User: What is the target, and where does the binder sit on it?

Advisor: The target is YqeC, a putative selenium-dependent hydroxylase accessory protein from Spirochaetales. The modelled site covers its N-terminal region, a neighbouring helical surface and nearby loops.

User: The target sequence is: MATLIESLQKHFSGNESCICITGSGGKTTALIQLSEAYAALQKRVLVSTTTKVRHPEDRDYHCDHYFWDEAVFSYPCKKGERVFYAKRGPIKAEAPPLEDLERLKEYYDVLILEADGARGRGLKLHSGKDPVVPSFTTATLAIASFSLFGQSLSEHCFGCESLDDRLIDEETYSLLLTHPEGMQKRMKGVCAILFNQAERTDRTKIENIRTQFPNLPLFFGSLEQNVLIERNII

The starting nanobody, numbered sequentially along its chain, is: QVQLVESGGALVQPGGSLRLSCAASGFPSNAWTARWYRQAPGKEREWVAGMTSSGELTSYEDSVKGRFTISRDDARNTVYLQMNSLKPEDTAVYYCNVFFLSRYWGQGTQVTVSS

The two are predicted to dock like this:
Amino acid sequence: MATLIESLQKHFSGNESCICITGSGGKTTALIQLSEAYAALQKRVLVSTTTKVRHPEDRDYHCDHYFWDEAVFSYPCKKGERVFYAKRGPIKAEAPPLEDLERLKEYYDVLILEADGARGRGLKLHSGKDPVVPSFTTATLAIASFSLFGQSLSEHCFGCESLDDRLIDEETYSLLLTHPEGMQKRMKGVCAILFNQAERTDRTKIENIRTQFPNLPLFFGSLEQNVLIERNII
Amino acid sequence: QVQLVESGGALVQPGGSLRLSCAASGFPSNAWTARWYRQAPGKEREWVAGMTSSGELTSYEDSVKGRFTISRDDARNTVYLQMNSLKPEDTAVYYCNVFFLSRYWGQGTQVTVSS
Repeated sequence: MATLIESLQKHFSGNESCICITGSGGKTTALIQLSEAYAALQKRVLVSTTTKVRHPEDRDYHCDHYFWDEAVFSYPCKKGERVFYAKRGPIKAEAPPLEDLERLKEYYDVLILEADGARGRGLKLHSGKDPVVPSFTTATLAIASFSLFGQSLSEHCFGCESLDDRLIDEETYSLLLTHPEGMQKRMKGVCAILFNQAERTDRTKIENIRTQFPNLPLFFGSLEQNVLIERNII
Repeated sequence: QVQLVESGGALVQPGGSLRLSCAASGFPSNAWTARWYRQAPGKEREWVAGMTSSGELTSYEDSVKGRFTISRDDARNTVYLQMNSLKPEDTAVYYCNVFFLSRYWGQGTQVTVSS
């Protein structure tokens, strides 16, 4: 019986050298769980970001080592370790130069990058330059919360402020999947689209979205419980 | 409350077998990865085997491949290390390591391979 994280690993198989996590509604949790799943198989794993993320002191990544400068290039990462690398900003951890991340691909088996900010919201429409998905990305995981039906879109969707008085429904998720600024923006490599917290939602809604988009690599599950509920086979 | 309880360590003759157990409580089933480490006297702790949360993907240190098998029983929330063809150099304290959002260690169980 495959878990959510193992199902994603199998889906990415052979293409996990640089995985970007975009969207909202569980990115850091997915990053932690996915990075450990590779490390448990004795991969050398780099955990980093292309955006601003909370300092590890404020949101623990549970990595074995933390680097904030060029010392990361001198550390001989051991198999089974997870190493965090970012630049230390005054309020948040900041993205290192993309050139550093590209160079680190030669020192690590798997890079996992948080590539999007969502300010704690469960849904997102992008704008401008985000998500920042580097050219060397080999796989992309886009996430949105699937537990928000019936709730206010303007309260729960980052970047949706102009869409007042709309309640989240199945059309909301169809919009997120199809909109140019939605979940598919800048996906690169082998792609997966995860609707997280799906255990809290009626199975008929899962089936309706899944069958409307049979050719998208949809996963419905729970990061917290590491459970796969449903997926499209592509 | 997360708790890891290791058992099964013993004195065994070369060529013998042992099965170590690590009972993990306080975790959701299928949500945690598991590893075994060992530490011989005067040496640093070293990784022995690892397993993903489903148990379908495993990995082993080269010196134990073919002799050791990591497995899990989700109904009992327990991970095992079956050790066959034991050698004196396998003598060590063996530690269970479990990860679910954080890393947890057991207390260790002593394995001694000696005639």

How do they meet?

Advisor: The binder's CDR2 lies against target E6, K10 and L41, while T33 and R35 in CDR1 and F99 and R103 in CDR3 surround target E36. No binder here has been made or tested; all structures and binding effects are predictions.

User: As a first step, does L57Y+R103Y weaken or strengthen the binder's grip?

Advisor: It weakens the predicted grip, so the start remains the working design. Binder L57 rests against target L41, and binder R103 forms salt bridges with target E36 and D64. Tyrosine cannot supply that charge, but the variant has no reliable pose, and this step cannot separate the two substitutions.

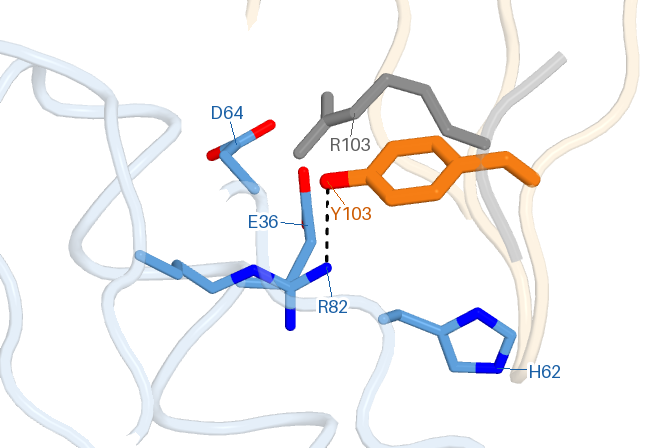
R103Y beside target E36, H62, D64 and R82, with the old side chain gray, the new one orange and target residues blue. Only one of the repeated predictions is pictured each time, with dashes for its possible hydrogen bonds; the text follows the consensus of the predictions, so the two can differ.

User: Is the effect of E56Y+F99T on affinity positive, negative or null?

Advisor: Strongly positive in the prediction, and this becomes the working design. In CDR2, Y56 trades a salt bridge with target K10 for a hydrogen bond, and lies against target A2, E6 and K10. In CDR3, F99 touches target I32, E36, H62 and R82, whereas the smaller T99 touches only E36. Binder R35 also shifts its hydrogen bond from the backbone of target G80 to that of A39. Either substitution could be responsible for the gain.

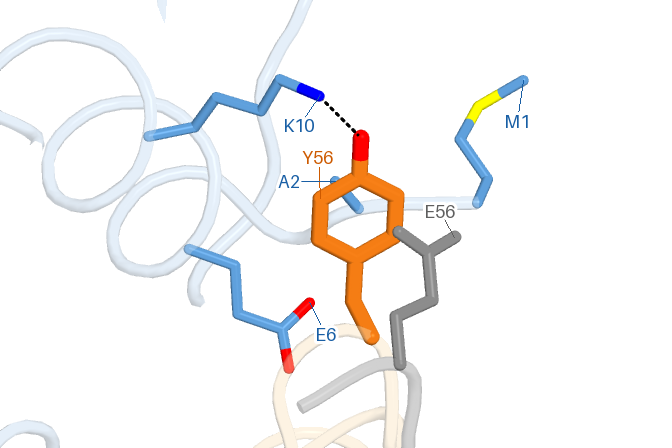
E56Y beside target M1, A2, E6 and K10.

User: Relative to the working design, is the T99S variant tighter or looser?

Advisor: It is predicted to be much looser, so T99 stays. Serine lacks threonine's methyl group, which may help it fit against target E36. That is an inference, since the variant cannot be placed with confidence.

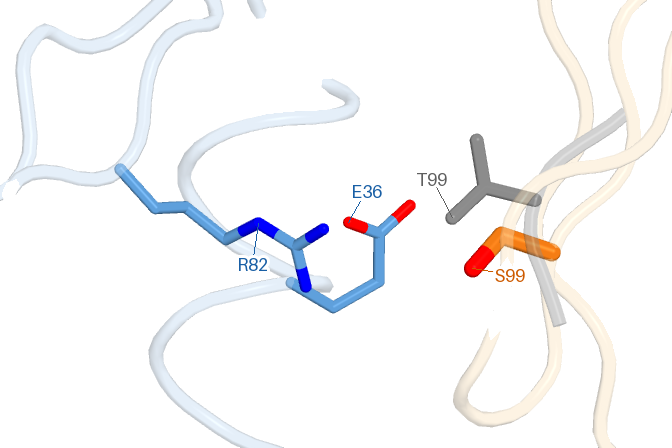
T99S beside target E36 and R82.

User: Will S59T let the binder engage the target more strongly?

Advisor: No, far less strongly in the model, so S59 is kept. Both side chains touch target L41 from CDR2, but threonine loses serine's hydrogen bond to the L41 backbone. The bond from the binder's N30 backbone to target N226 also disappears. The added methyl may nudge the binder out of position.

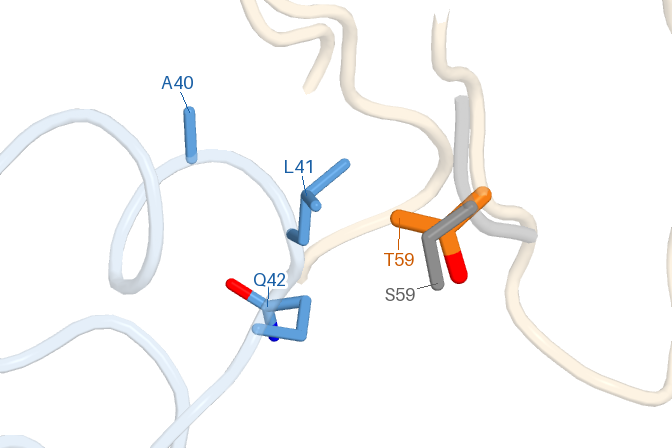
S59T beside target A40, L41 and Q42.

User: Say whether S53N+G55P hurts or helps binding.

Advisor: It hurts predicted binding badly, and neither is kept. In CDR2, S53 hydrogen-bonds to target N226 and, through its backbone, to E6, which binder G55 only grazes. Proline may restrict the turn, or asparagine may crowd it, but there is no dependable pose to settle this.

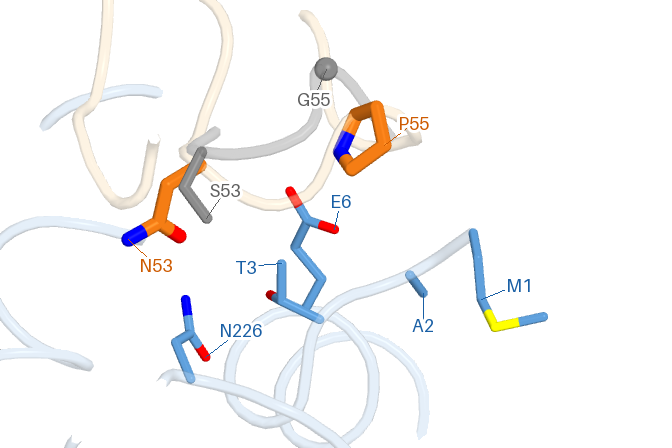
S53N+G55P laid onto the earlier design's pose, beside target M1, A2, T3, E6 and N226.

User: Does the binder bind better with T99F?

Advisor: No, it is predicted to bind far worse, so T99 stays. Restoring the ring beside target E36 leaves no trustworthy pose. This reversal isolates position 99 and suggests that F99T matters to the earlier gain. With serine also disfavored, the spot seems to suit a small, branched side chain.

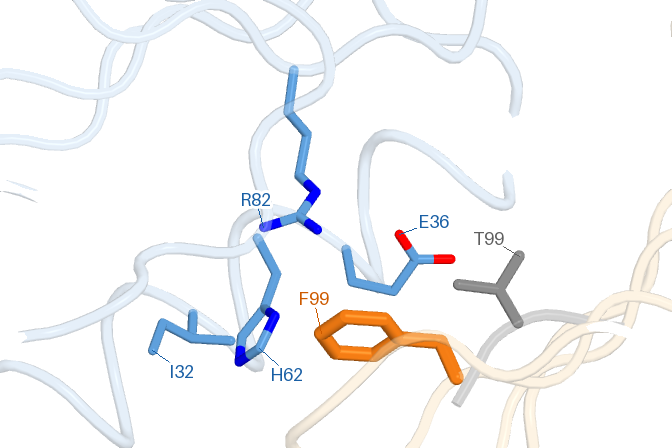
T99F beside target I32, E36, H62 and R82.

User: Does Y56R weaken or strengthen the grip?

Advisor: It greatly weakens the modelled grip, and the working design is unchanged. Binder Y56 lies against target K10 and hydrogen-bonds to it. Arginine would bring a positive charge near that lysine, so repulsion is plausible, though the variant's placement is uncertain.

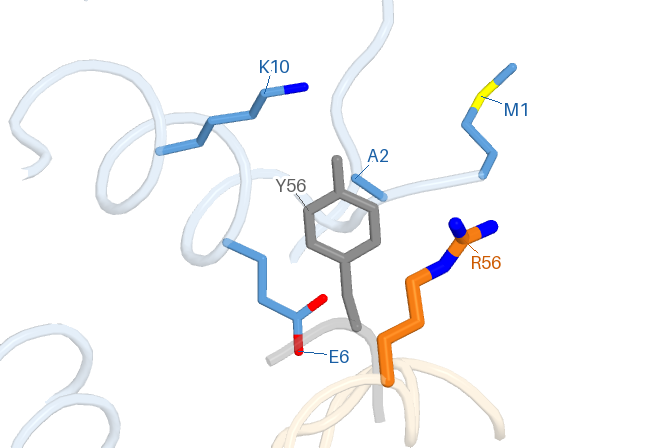
Y56R beside target M1, A2, E6 and K10.

User: Is the effect of S54G positive, negative or null?

Advisor: Positive for predicted affinity, and G54 joins the working design. The serine side chain's hydrogen bond to target E6 goes, but the backbone bond stays. The backbones of binder G55 and Y56 now bond to E6 too, while binder S53 gives up its E6 bond and gains one to target T3. Glycine probably lets the CDR2 turn wrap more easily around the glutamate.

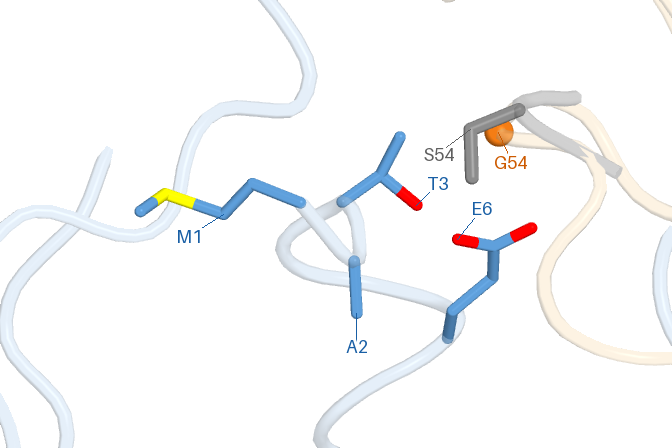
S54G beside target M1, A2, T3 and E6.

User: Is the Y56E variant a tighter or a looser binder?

Advisor: Tighter, by prediction, so the original glutamate returns to the working design. It restores the salt bridge with target K10 and adds hydrogen bonds to the backbone of target M1 and A2, while binder L57 gains contact with K10. These gains apparently outweigh the like charge of target E6 nearby. This further points to F99T as the useful half of E56Y+F99T.

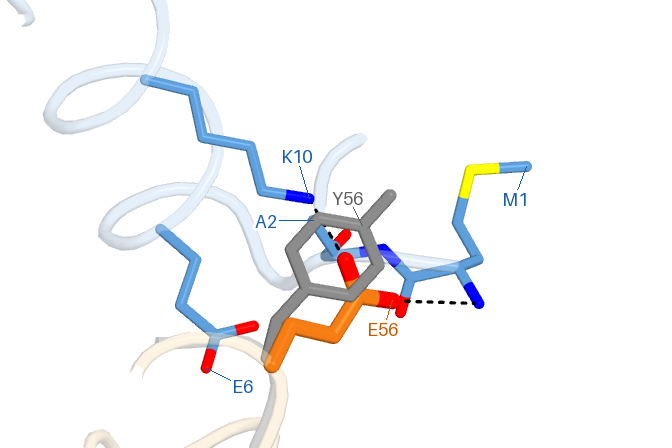
Y56E beside target M1, A2, E6 and K10.

User: Will L101K let the binder engage more strongly?

Advisor: No, about as strongly in the prediction, so L101 stays. Either residue at this CDR3 position leans on target H62, and lysine's long carbon chain may stand in for leucine.

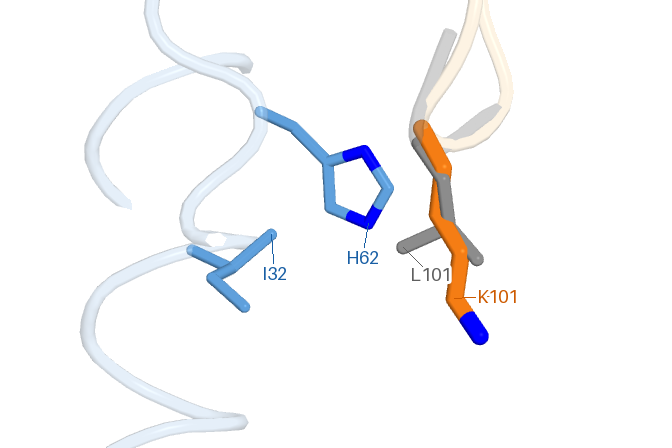
L101K beside target I32 and H62.

User: Say whether T33I hurts or helps.

Advisor: It hurts computed binding severely, so T33 stays. Isoleucine keeps this CDR1 position against target E36 and A40 and adds A37, but cannot make threonine's hydrogen bond to E36. Binder R35 also loses its bond to the target A39 backbone. Extra nonpolar contact seems a poor exchange for a hydroxyl beside a carboxylate.

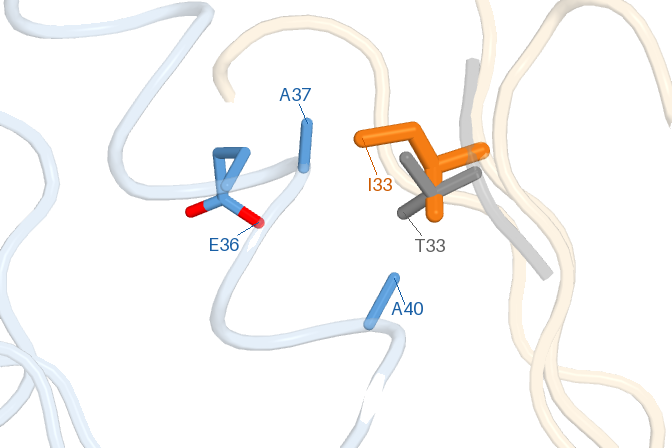
T33I beside target E36, A37 and A40.

User: Does the binder bind better with L57Y alone?

Advisor: No, far worse in the model, and L57 is retained. Leucine nestles against target Q9, K10 and L41, whereas tyrosine touches E6 and L41. Neighbouring binder E56 also loses its hold on target A2. The ring is probably the wrong shape for this space.

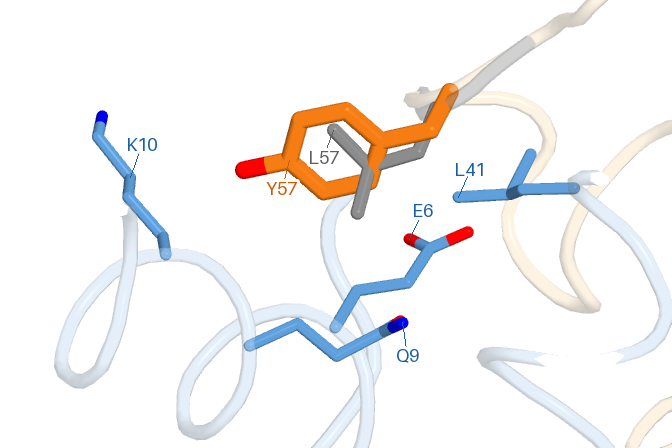
L57Y beside target E6, Q9, K10 and L41.

User: Does T52G+G54S weaken or strengthen the grip?

Advisor: It sharply weakens the predicted grip, so neither is carried forward. In CDR2, T52 hydrogen-bonds to target E6 and sits against E6 and L41, which glycine hardly reaches. Binder S54 adds bonds to target M1 and E6, but the backbones of binder G55 and E56 release E6. Both substitutions may contribute, and no step isolates T52G.

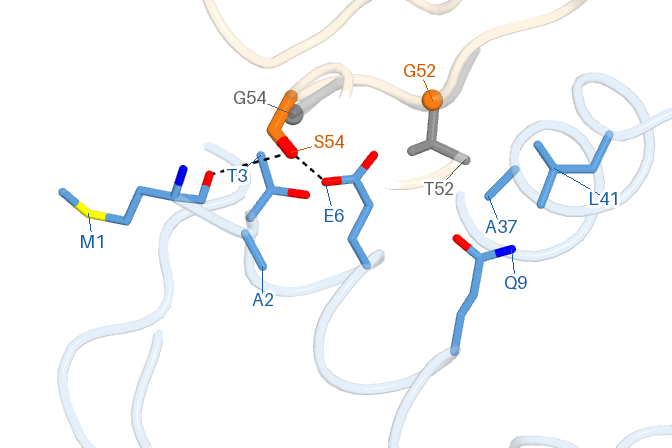
T52G+G54S beside target M1, A2, T3, E6, Q9, A37 and L41.

User: Is the effect of S53D+L57I positive, negative or null?

Advisor: Negative for predicted affinity, so the working design stands. Binder D53 keeps the hydrogen bonds to target T3 and N226 but brings a negative charge near target E6. Binder I57 keeps leucine's partners and adds E6. Repulsion or the altered branching could explain the loss, and this step cannot distinguish them.

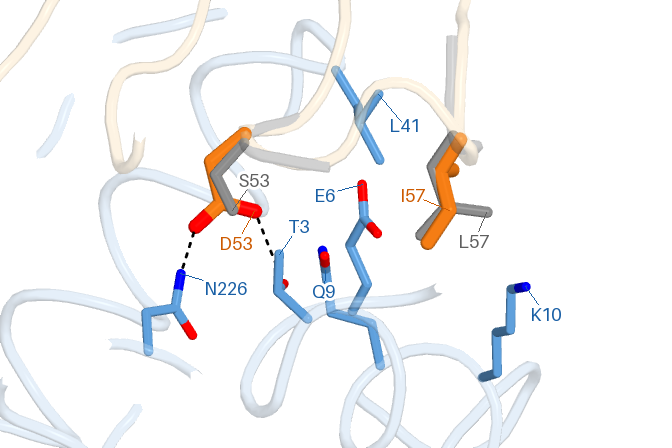
S53D+L57I beside target T3, E6, Q9, K10, L41 and N226.

User: Which design is best overall?

Advisor: The start with S54G+F99T, which has a confidently modelled interface and is predicted to bind far better than the original. Its sequence is: QVQLVESGGALVQPGGSLRLSCAASGFPSNAWTARWYRQAPGKEREWVAGMTSGGELTSYEDSVKGRFTISRDDARNTVYLQMNSLKPEDTAVYYCNVTFLSRYWGQGTQVTVSS

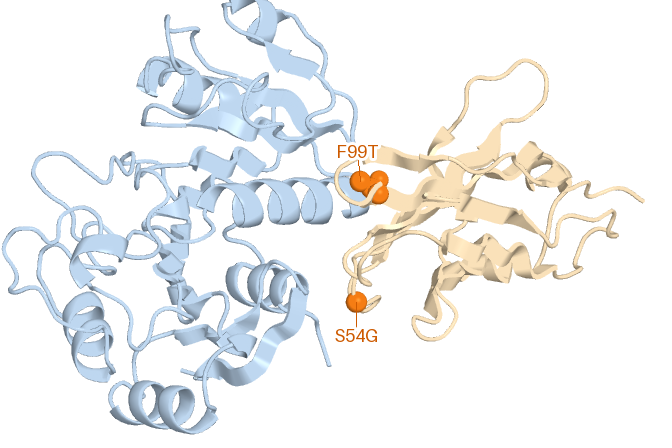
The whole complex, with the target pale blue, the binder pale orange and S54G+F99T marked by orange spheres.

User: What does this target want from a binder?

Advisor: The predictions favor polar partners around two target glutamates. Target E6 takes hydrogen bonds from binder T52 and the backbone of a glycine-rich turn, G54, G55 and E56. Target E36 takes a hydroxyl from binder T33, salt bridges from R35 and R103, and contact from a small, branched T99.

Around these, they favor an acidic binder residue at 56 for target K10, leucine at 57 and serine at 59 against target L41, and keeping serine at 53 beside target T3 and N226. Binder position 101 accepts leucine or lysine.

On the binder, they disfavor arginine at 56, an aromatic ring at 57 or 99, serine at 99, added branching at 59, and a nonpolar replacement for the hydroxyl at 33.